# Minibinder variants against ThiS

The target is the bacterial thiamine biosynthesis protein ThiS.

Target sequence: MADKPVFFVNGNKLPWKEGLVVADALKMMNYTFKMLVIKMNGELIKRENWQTTPIPENADIKVIHLISGG

Starting binder sequence: DGLDIDLVVSKDKNNKVTVIITVDGVPKTIIFIYDPKEDNEDKIIEVSTELSDFLVEHGASLRTLSRVLRAFVRLLNEVAGGAGERRAHIQ

This is the structural model for those sequences.
């Protein structure tokens, strides 16, 4: 049996299935803050593409919350 | 990643914000209207995306990208209430 497929959001392992898009990763992580920048496998994913960009198996997703900082 | 980044955010009395980012001496200027009494979420995301594209073109790591974008939001908040200029140096 093949290992269960996964992907990653900010280092958190999540179950992968065919059909997931970037916006689904936000729901799965319960990220409700809207001012985000998302990078997947080294590529910047613009907000207009979150609902349509498929997540490949083993994807490395980094989400930057645009919160004031130093 | 060893990049030398200077970020300057200024706002005039007409709500015009000028963002100047310099990466290893190469400048980029972004200008937009920011009225603190309005919903500026989409504009902040758009400017953050433009900054991100510029940083990625210059080899910025995820850590550098995160630090610069968070500094942008901080400097913007510091000038939001009126005219002013604020600066951050990221290395």

All structures and binding effects described here are computed predictions; none is measured.

1. The grip of the Asp42→Trp variant on the target is predicted to loosen. In the parent sequence, meaning the best design so far, Asp42 sits on the binder's first helix and forms a salt bridge with target Arg47. Tryptophan removes the charge and adds bulk, and either could be responsible, since the variant cannot be placed reliably on the target. Asp42 stays.

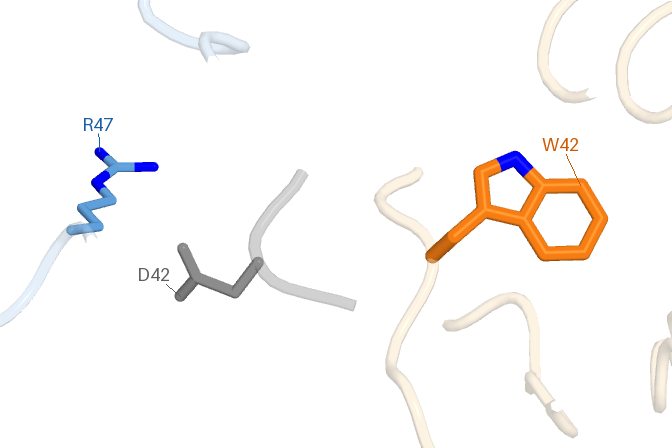
Asp42→Trp overlaid on the parent's pose near target Arg47, with the old side chain gray, the new one orange and the target blue. Each close-up shows one of several predicted models, with close polar atoms joined by dashes; only those that persist from model to model count as bonds in the text.

2. With Leu69→Trp, the modelled association with the target seems to deteriorate. Leu69, on the binder's second helix, rests against a hydrophobic patch formed by target Val37, Ile64 and Leu66. The variant has no dependable bound structure, but the indole may be too large for a space that leucine already fills. The substitution is dropped.

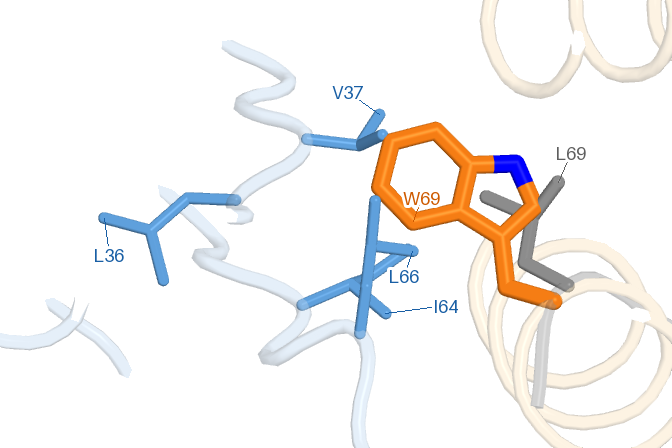
Leu69→Trp overlaid on the parent's pose, with target Leu36, Val37, Ile64 and Leu66.

3. For this binder, Ala60→Leu is predicted to be binding-neutral. Position 60 lies in a binder loop, and neither side chain keeps in contact with the target, so the added hydrophobic surface probably has nothing to cover. Elsewhere, binder Arg70 gains a hydrogen bond to the backbone of target His65, without evident benefit. The parent sequence is unchanged.

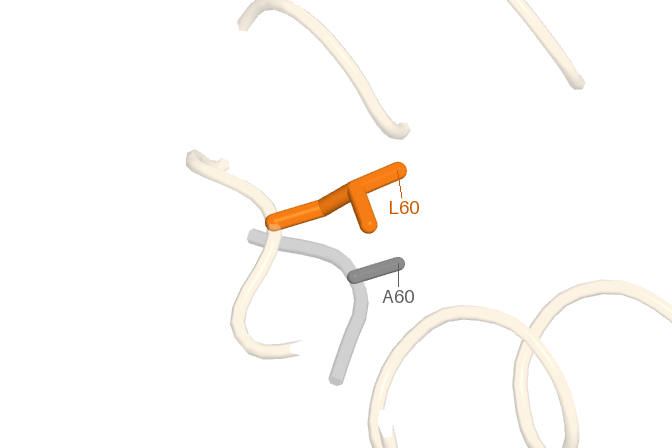
Ala60→Leu, with no target residue near enough to be drawn.

4. For the Leu65→Ile variant, we'd expect weaker binding than for the parent sequence. Leu65, on the binder's second helix, lies against target Ile64. Isoleucine is just as large but branches closer to the backbone, which may spoil the fit or suit the helix less well. The variant's placement is too uncertain to tell these apart, and Leu65 is retained.

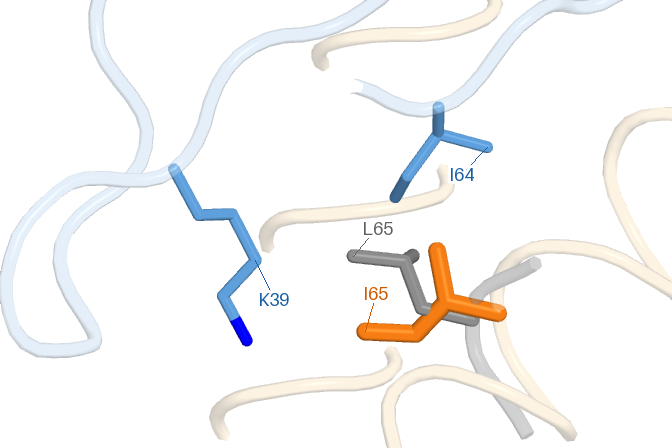
Leu65→Ile, with target Lys39 and Ile64.

5. The Glu41→Leu variant has a looser computed grip on the target. Glu41, on the binder's first helix, leans on Lys34 and Met35 in a target loop. Leucine could in principle suit the methionine, but it gives up a negative charge near a lysine. That explanation is tentative, because no well-defined complex emerges. Glu41 remains.

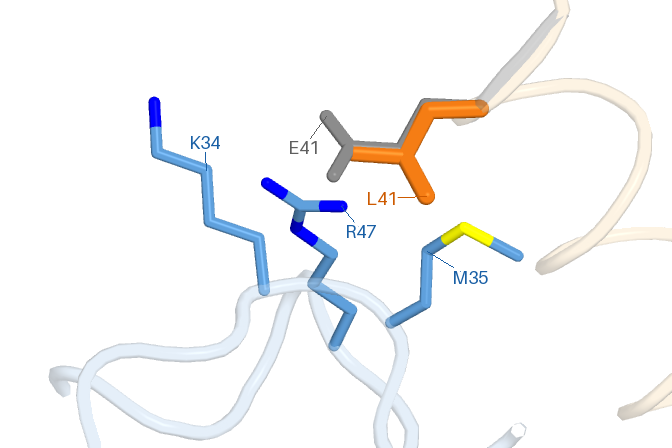
Glu41→Leu overlaid on the parent's pose, with target Lys34, Met35 and Arg47.

6. With Ile44→Leu, the predicted association seems to weaken. Ile44, on the binder's first helix, also touches target Met35. Leucine preserves size and hydrophobicity, which suggests that side-chain shape matters here, although there is no trustworthy pose to show how. The parent sequence keeps Ile44.

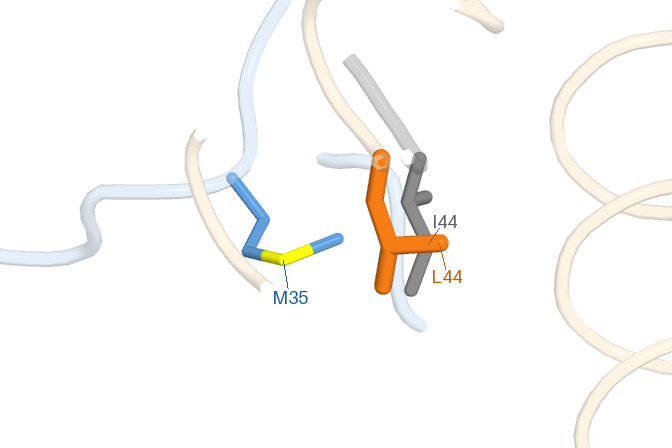
Ile44→Leu beside target Met35.

7. For this binder, Ile45→Trp is expected to hinder binding. Ile45 extends from the first helix to target Met35 and Arg47. A much larger ring system could crowd these neighbors and hold the helix away, though the variant's own contacts cannot be assigned with confidence. It is not carried forward.

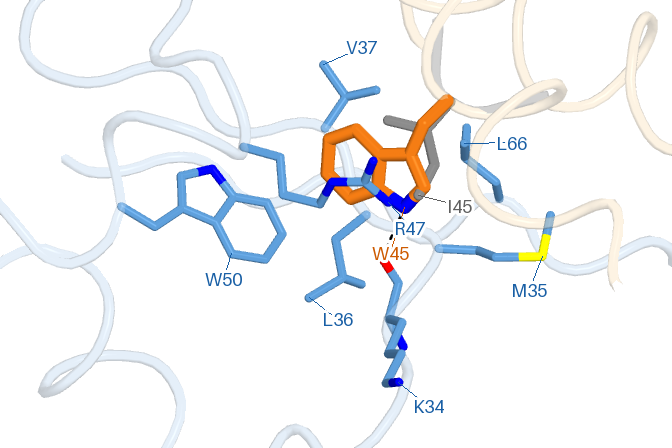
Ile45→Trp among target residues including Met35, Val37, Arg47 and Trp50.

8. For the Ser52→Trp variant, we'd expect far stronger binding than for the parent sequence. Ser52, on the binder's first helix, only grazes target Val37, whereas tryptophan spreads across Val37, Lys39, Lys62 and Ile64 on the target's strands. The indole probably fills vacant space, covering hydrophobic residues and the aliphatic stems of the lysines. Binder Arg70 also gains a hydrogen bond to the backbone of target His65, while binder Asp42 loses its salt bridge to target Arg47, so that bridge appears dispensable here. This variant becomes the parent sequence.

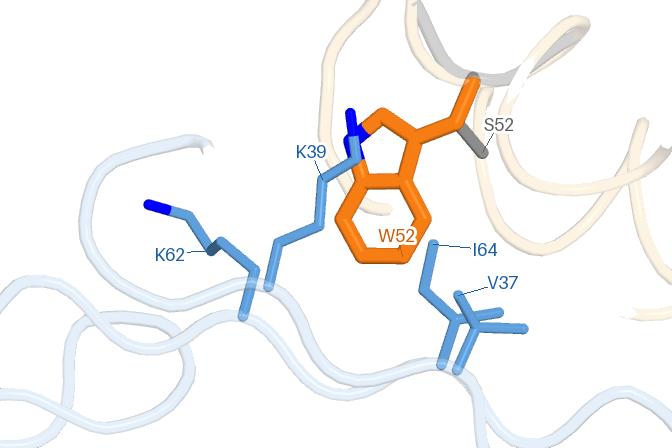
Ser52→Trp, with the previous binder overlaid on the new pose beside target Val37, Lys39, Lys62 and Ile64.

9. The modelled grip of the Val73→Phe variant neither tightens nor loosens. Val73, on the binder's second helix, contacts target Leu66. Phenylalanine keeps that contact and reaches target Met35 and Ile67, and binder Arg70 also settles against Ile67. The contacts do not explain why the wider coverage brings no gain. Val73 stays.

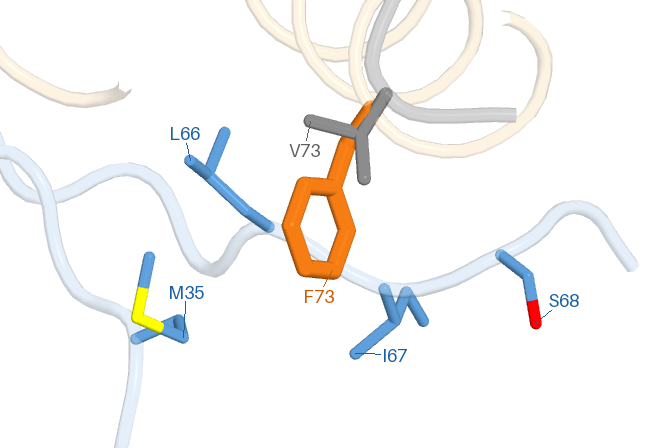
Val73→Phe, with target Met35, Leu66, Ile67 and Ser68.

10. With Arg70→Asn, the computed association seems to improve. Arg70, on the binder's second helix, hydrogen-bonds to the backbone of target His65 and lies along target Leu66 and Ser68. Asparagine gives up that packing but bonds to the backbone at both His65 and Ile67. Its short amide can donate and accept hydrogen bonds, which probably matches this exposed main chain better than a long, flexible cation does. Asn70 joins Trp52 in the parent sequence.

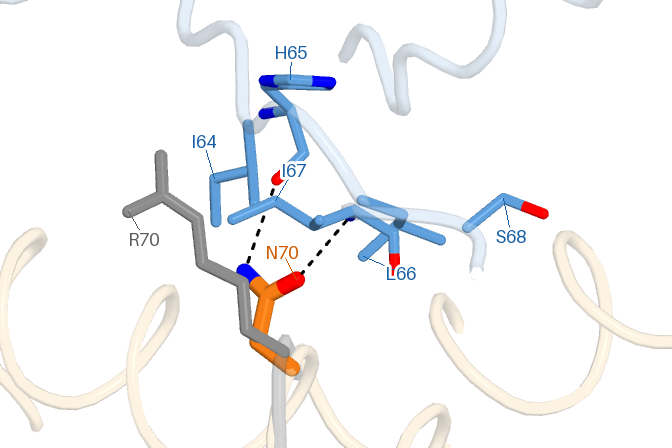
Arg70→Asn beside the target stretch from Ile64 to Ser68.

11. For this binder, Thr49→Ile is predicted to hinder binding. Thr49, on the first helix, touches target Leu44. Isoleucine additionally reaches target Val37 and Lys39, but binder Ile45 loses its own contact with Leu44. The larger side chain may displace its neighbor, and it puts a purely nonpolar group beside the charged lysine. The substitution is set aside.

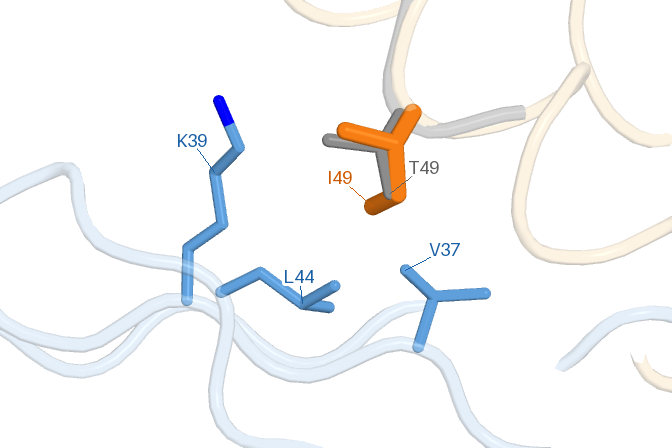
Thr49→Ile, with target Val37, Lys39 and Leu44.

12. For the Ser66→Asp variant, we'd expect binding on par with that of the parent sequence. Ser66, on the binder's second helix, just brushes target Ile64, and aspartate makes similarly faint contact with Ile64 and His65. Binder Leu65 loses its contact with target Ile64 at no apparent net cost. Position 66 seems to contribute little with either residue, and serine is kept.

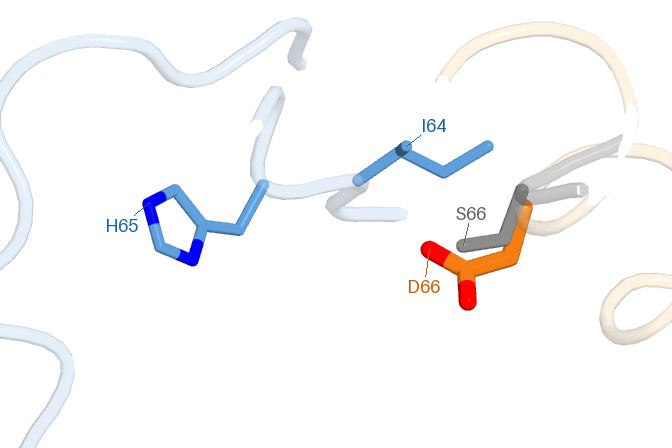
Ser66→Asp, with target Ile64 and His65.

13. The predicted grip of the Ser48→Leu variant loosens sharply. Ser48, on the binder's first helix, makes only glancing contact with target Val37 and Leu66 in the parent sequence, and leucine does no more. Elsewhere, binder Glu41, Leu62 and Leu65 lose their packing against target Met35, Lys62 and Ile64, respectively, while binder Ser66 meets target Ile64 and binder Asn70 meets target Leu66. Such scattered changes suggest that the extra bulk shifts how both helices sit. Ser48 remains.

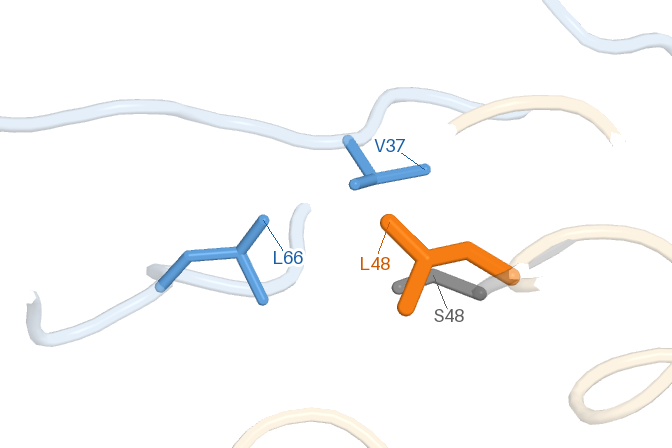
Ser48→Leu, with target Val37 and Leu66.

14. With Glu41→Leu, now made in the parent sequence carrying Trp52 and Asn70, the modelled association again seems to deteriorate. Here binder Glu41 both rests on target Met35 and forms a salt bridge with target Arg47. Leucine keeps only the methionine contact, which points to the lost charge pairing as the likely cost. Glutamate is retained.

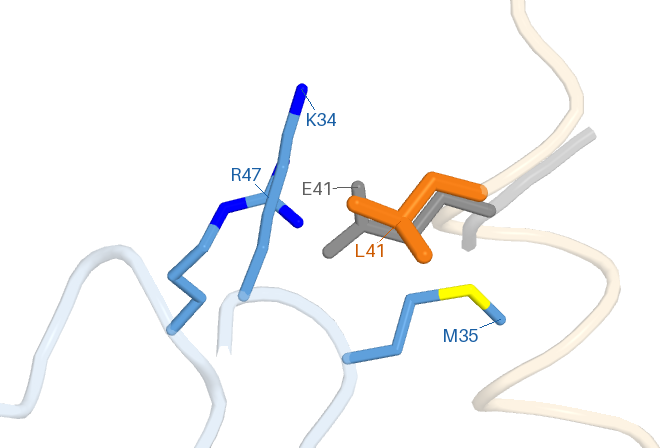
Glu41→Leu, with target Lys34, Met35 and Arg47.

15. For this binder, Asn70→Asp is computed to hinder binding severely. Aspartate keeps the hydrogen bond to the backbone of target Ile67 and packs against that residue, but the bond to target His65 disappears. Although nearly the same shape as asparagine, it cannot donate a hydrogen bond, and its charge is probably costly to bury near a backbone carbonyl. A new contact between binder Val73 and target Ser68 does not compensate, and Asn70 stays.

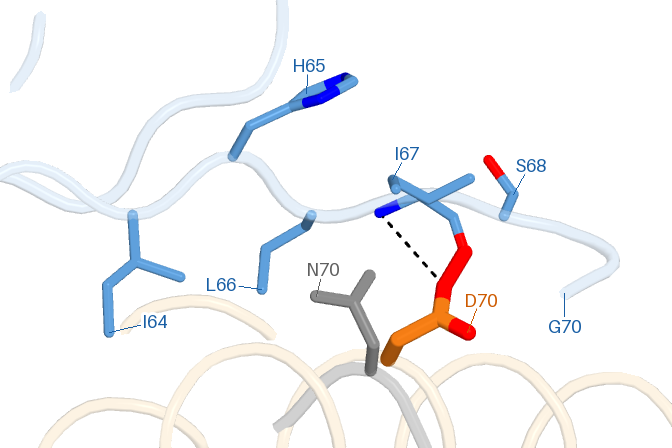
Asn70→Asp, with target residues including His65, Leu66, Ile67 and Ser68.

16. For the Thr49→Ser variant, we'd expect stronger binding than for the parent sequence. Serine preserves threonine's contact with target Leu44 and adds a hydrogen bond to target Lys39. Losing the methyl group may free the hydroxyl to turn toward the lysine, a reading that also fits the poorer result with isoleucine. Binder Glu46 gains a salt bridge to target Lys46, which may contribute, while binder Asp42 comes close to the like charge of target Glu48. Ser49 is carried forward.

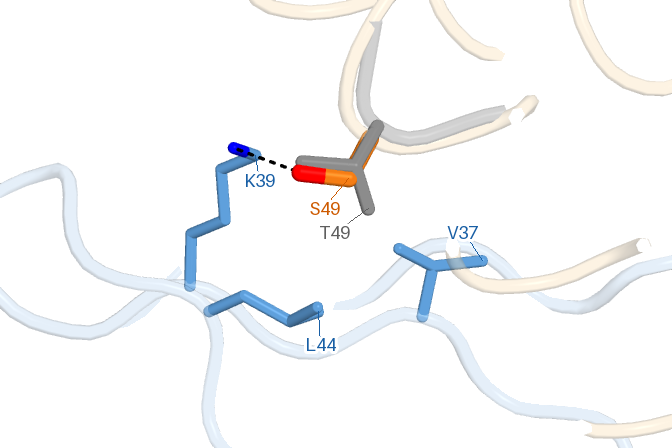
Thr49→Ser, with target Val37, Lys39 and Leu44.

The highest-ranked design in the series is Thr49→Ser/Ser52→Trp/Arg70→Asn. It is predicted to bind far better than the starting sequence, and its interface is modelled with confidence.

Final binder sequence: DGLDIDLVVSKDKNNKVTVIITVDGVPKTIIFIYDPKEDNEDKIIEVSSELWDFLVEHGASLRTLSRVLNAFVRLLNEVAGGAGERRAHIQ

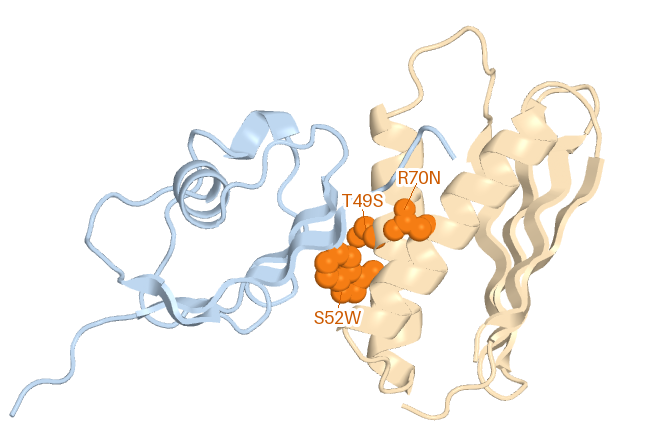
The whole final complex, with the target pale blue, the binder pale orange and the side chains that differ from the start as orange spheres.

The predictions favor a binder that covers the hydrophobic surface around target Val37, Ile64 and Leu66 with well-fitted side chains. The largest predicted gain comes from tryptophan at binder position 52, spanning target Val37, Lys39, Lys62 and Ile64. Binder Leu62, Leu65, Leu69 and Val73 continue the nonpolar face, while binder Ile44 and Ile45 cover target Met35.

Around that core, the predictions favor specific polar partners. Binder position 70 does best with a neutral amide that bonds to the backbone of target His65 and Ile67, position 49 with a small hydroxyl side chain facing target Lys39, and position 41 with an acid near target Arg47. In the final model, binder Glu46 and Asp53 also pair with target Lys46 and Lys39, respectively, though neither is tested by substitution.

The predictions disfavor tryptophan at binder positions 42, 45 and 69, leucine at 41, isoleucine at 49, and especially leucine at 48 and aspartate at 70. Even exchanging leucine and isoleucine at 44 or 65 is unfavorable in the starting sequence. Larger hydrophobic residues at 60 or 73, or an acid at 66, bring no expected advantage, so added contact alone is a poor reason to keep a substitution.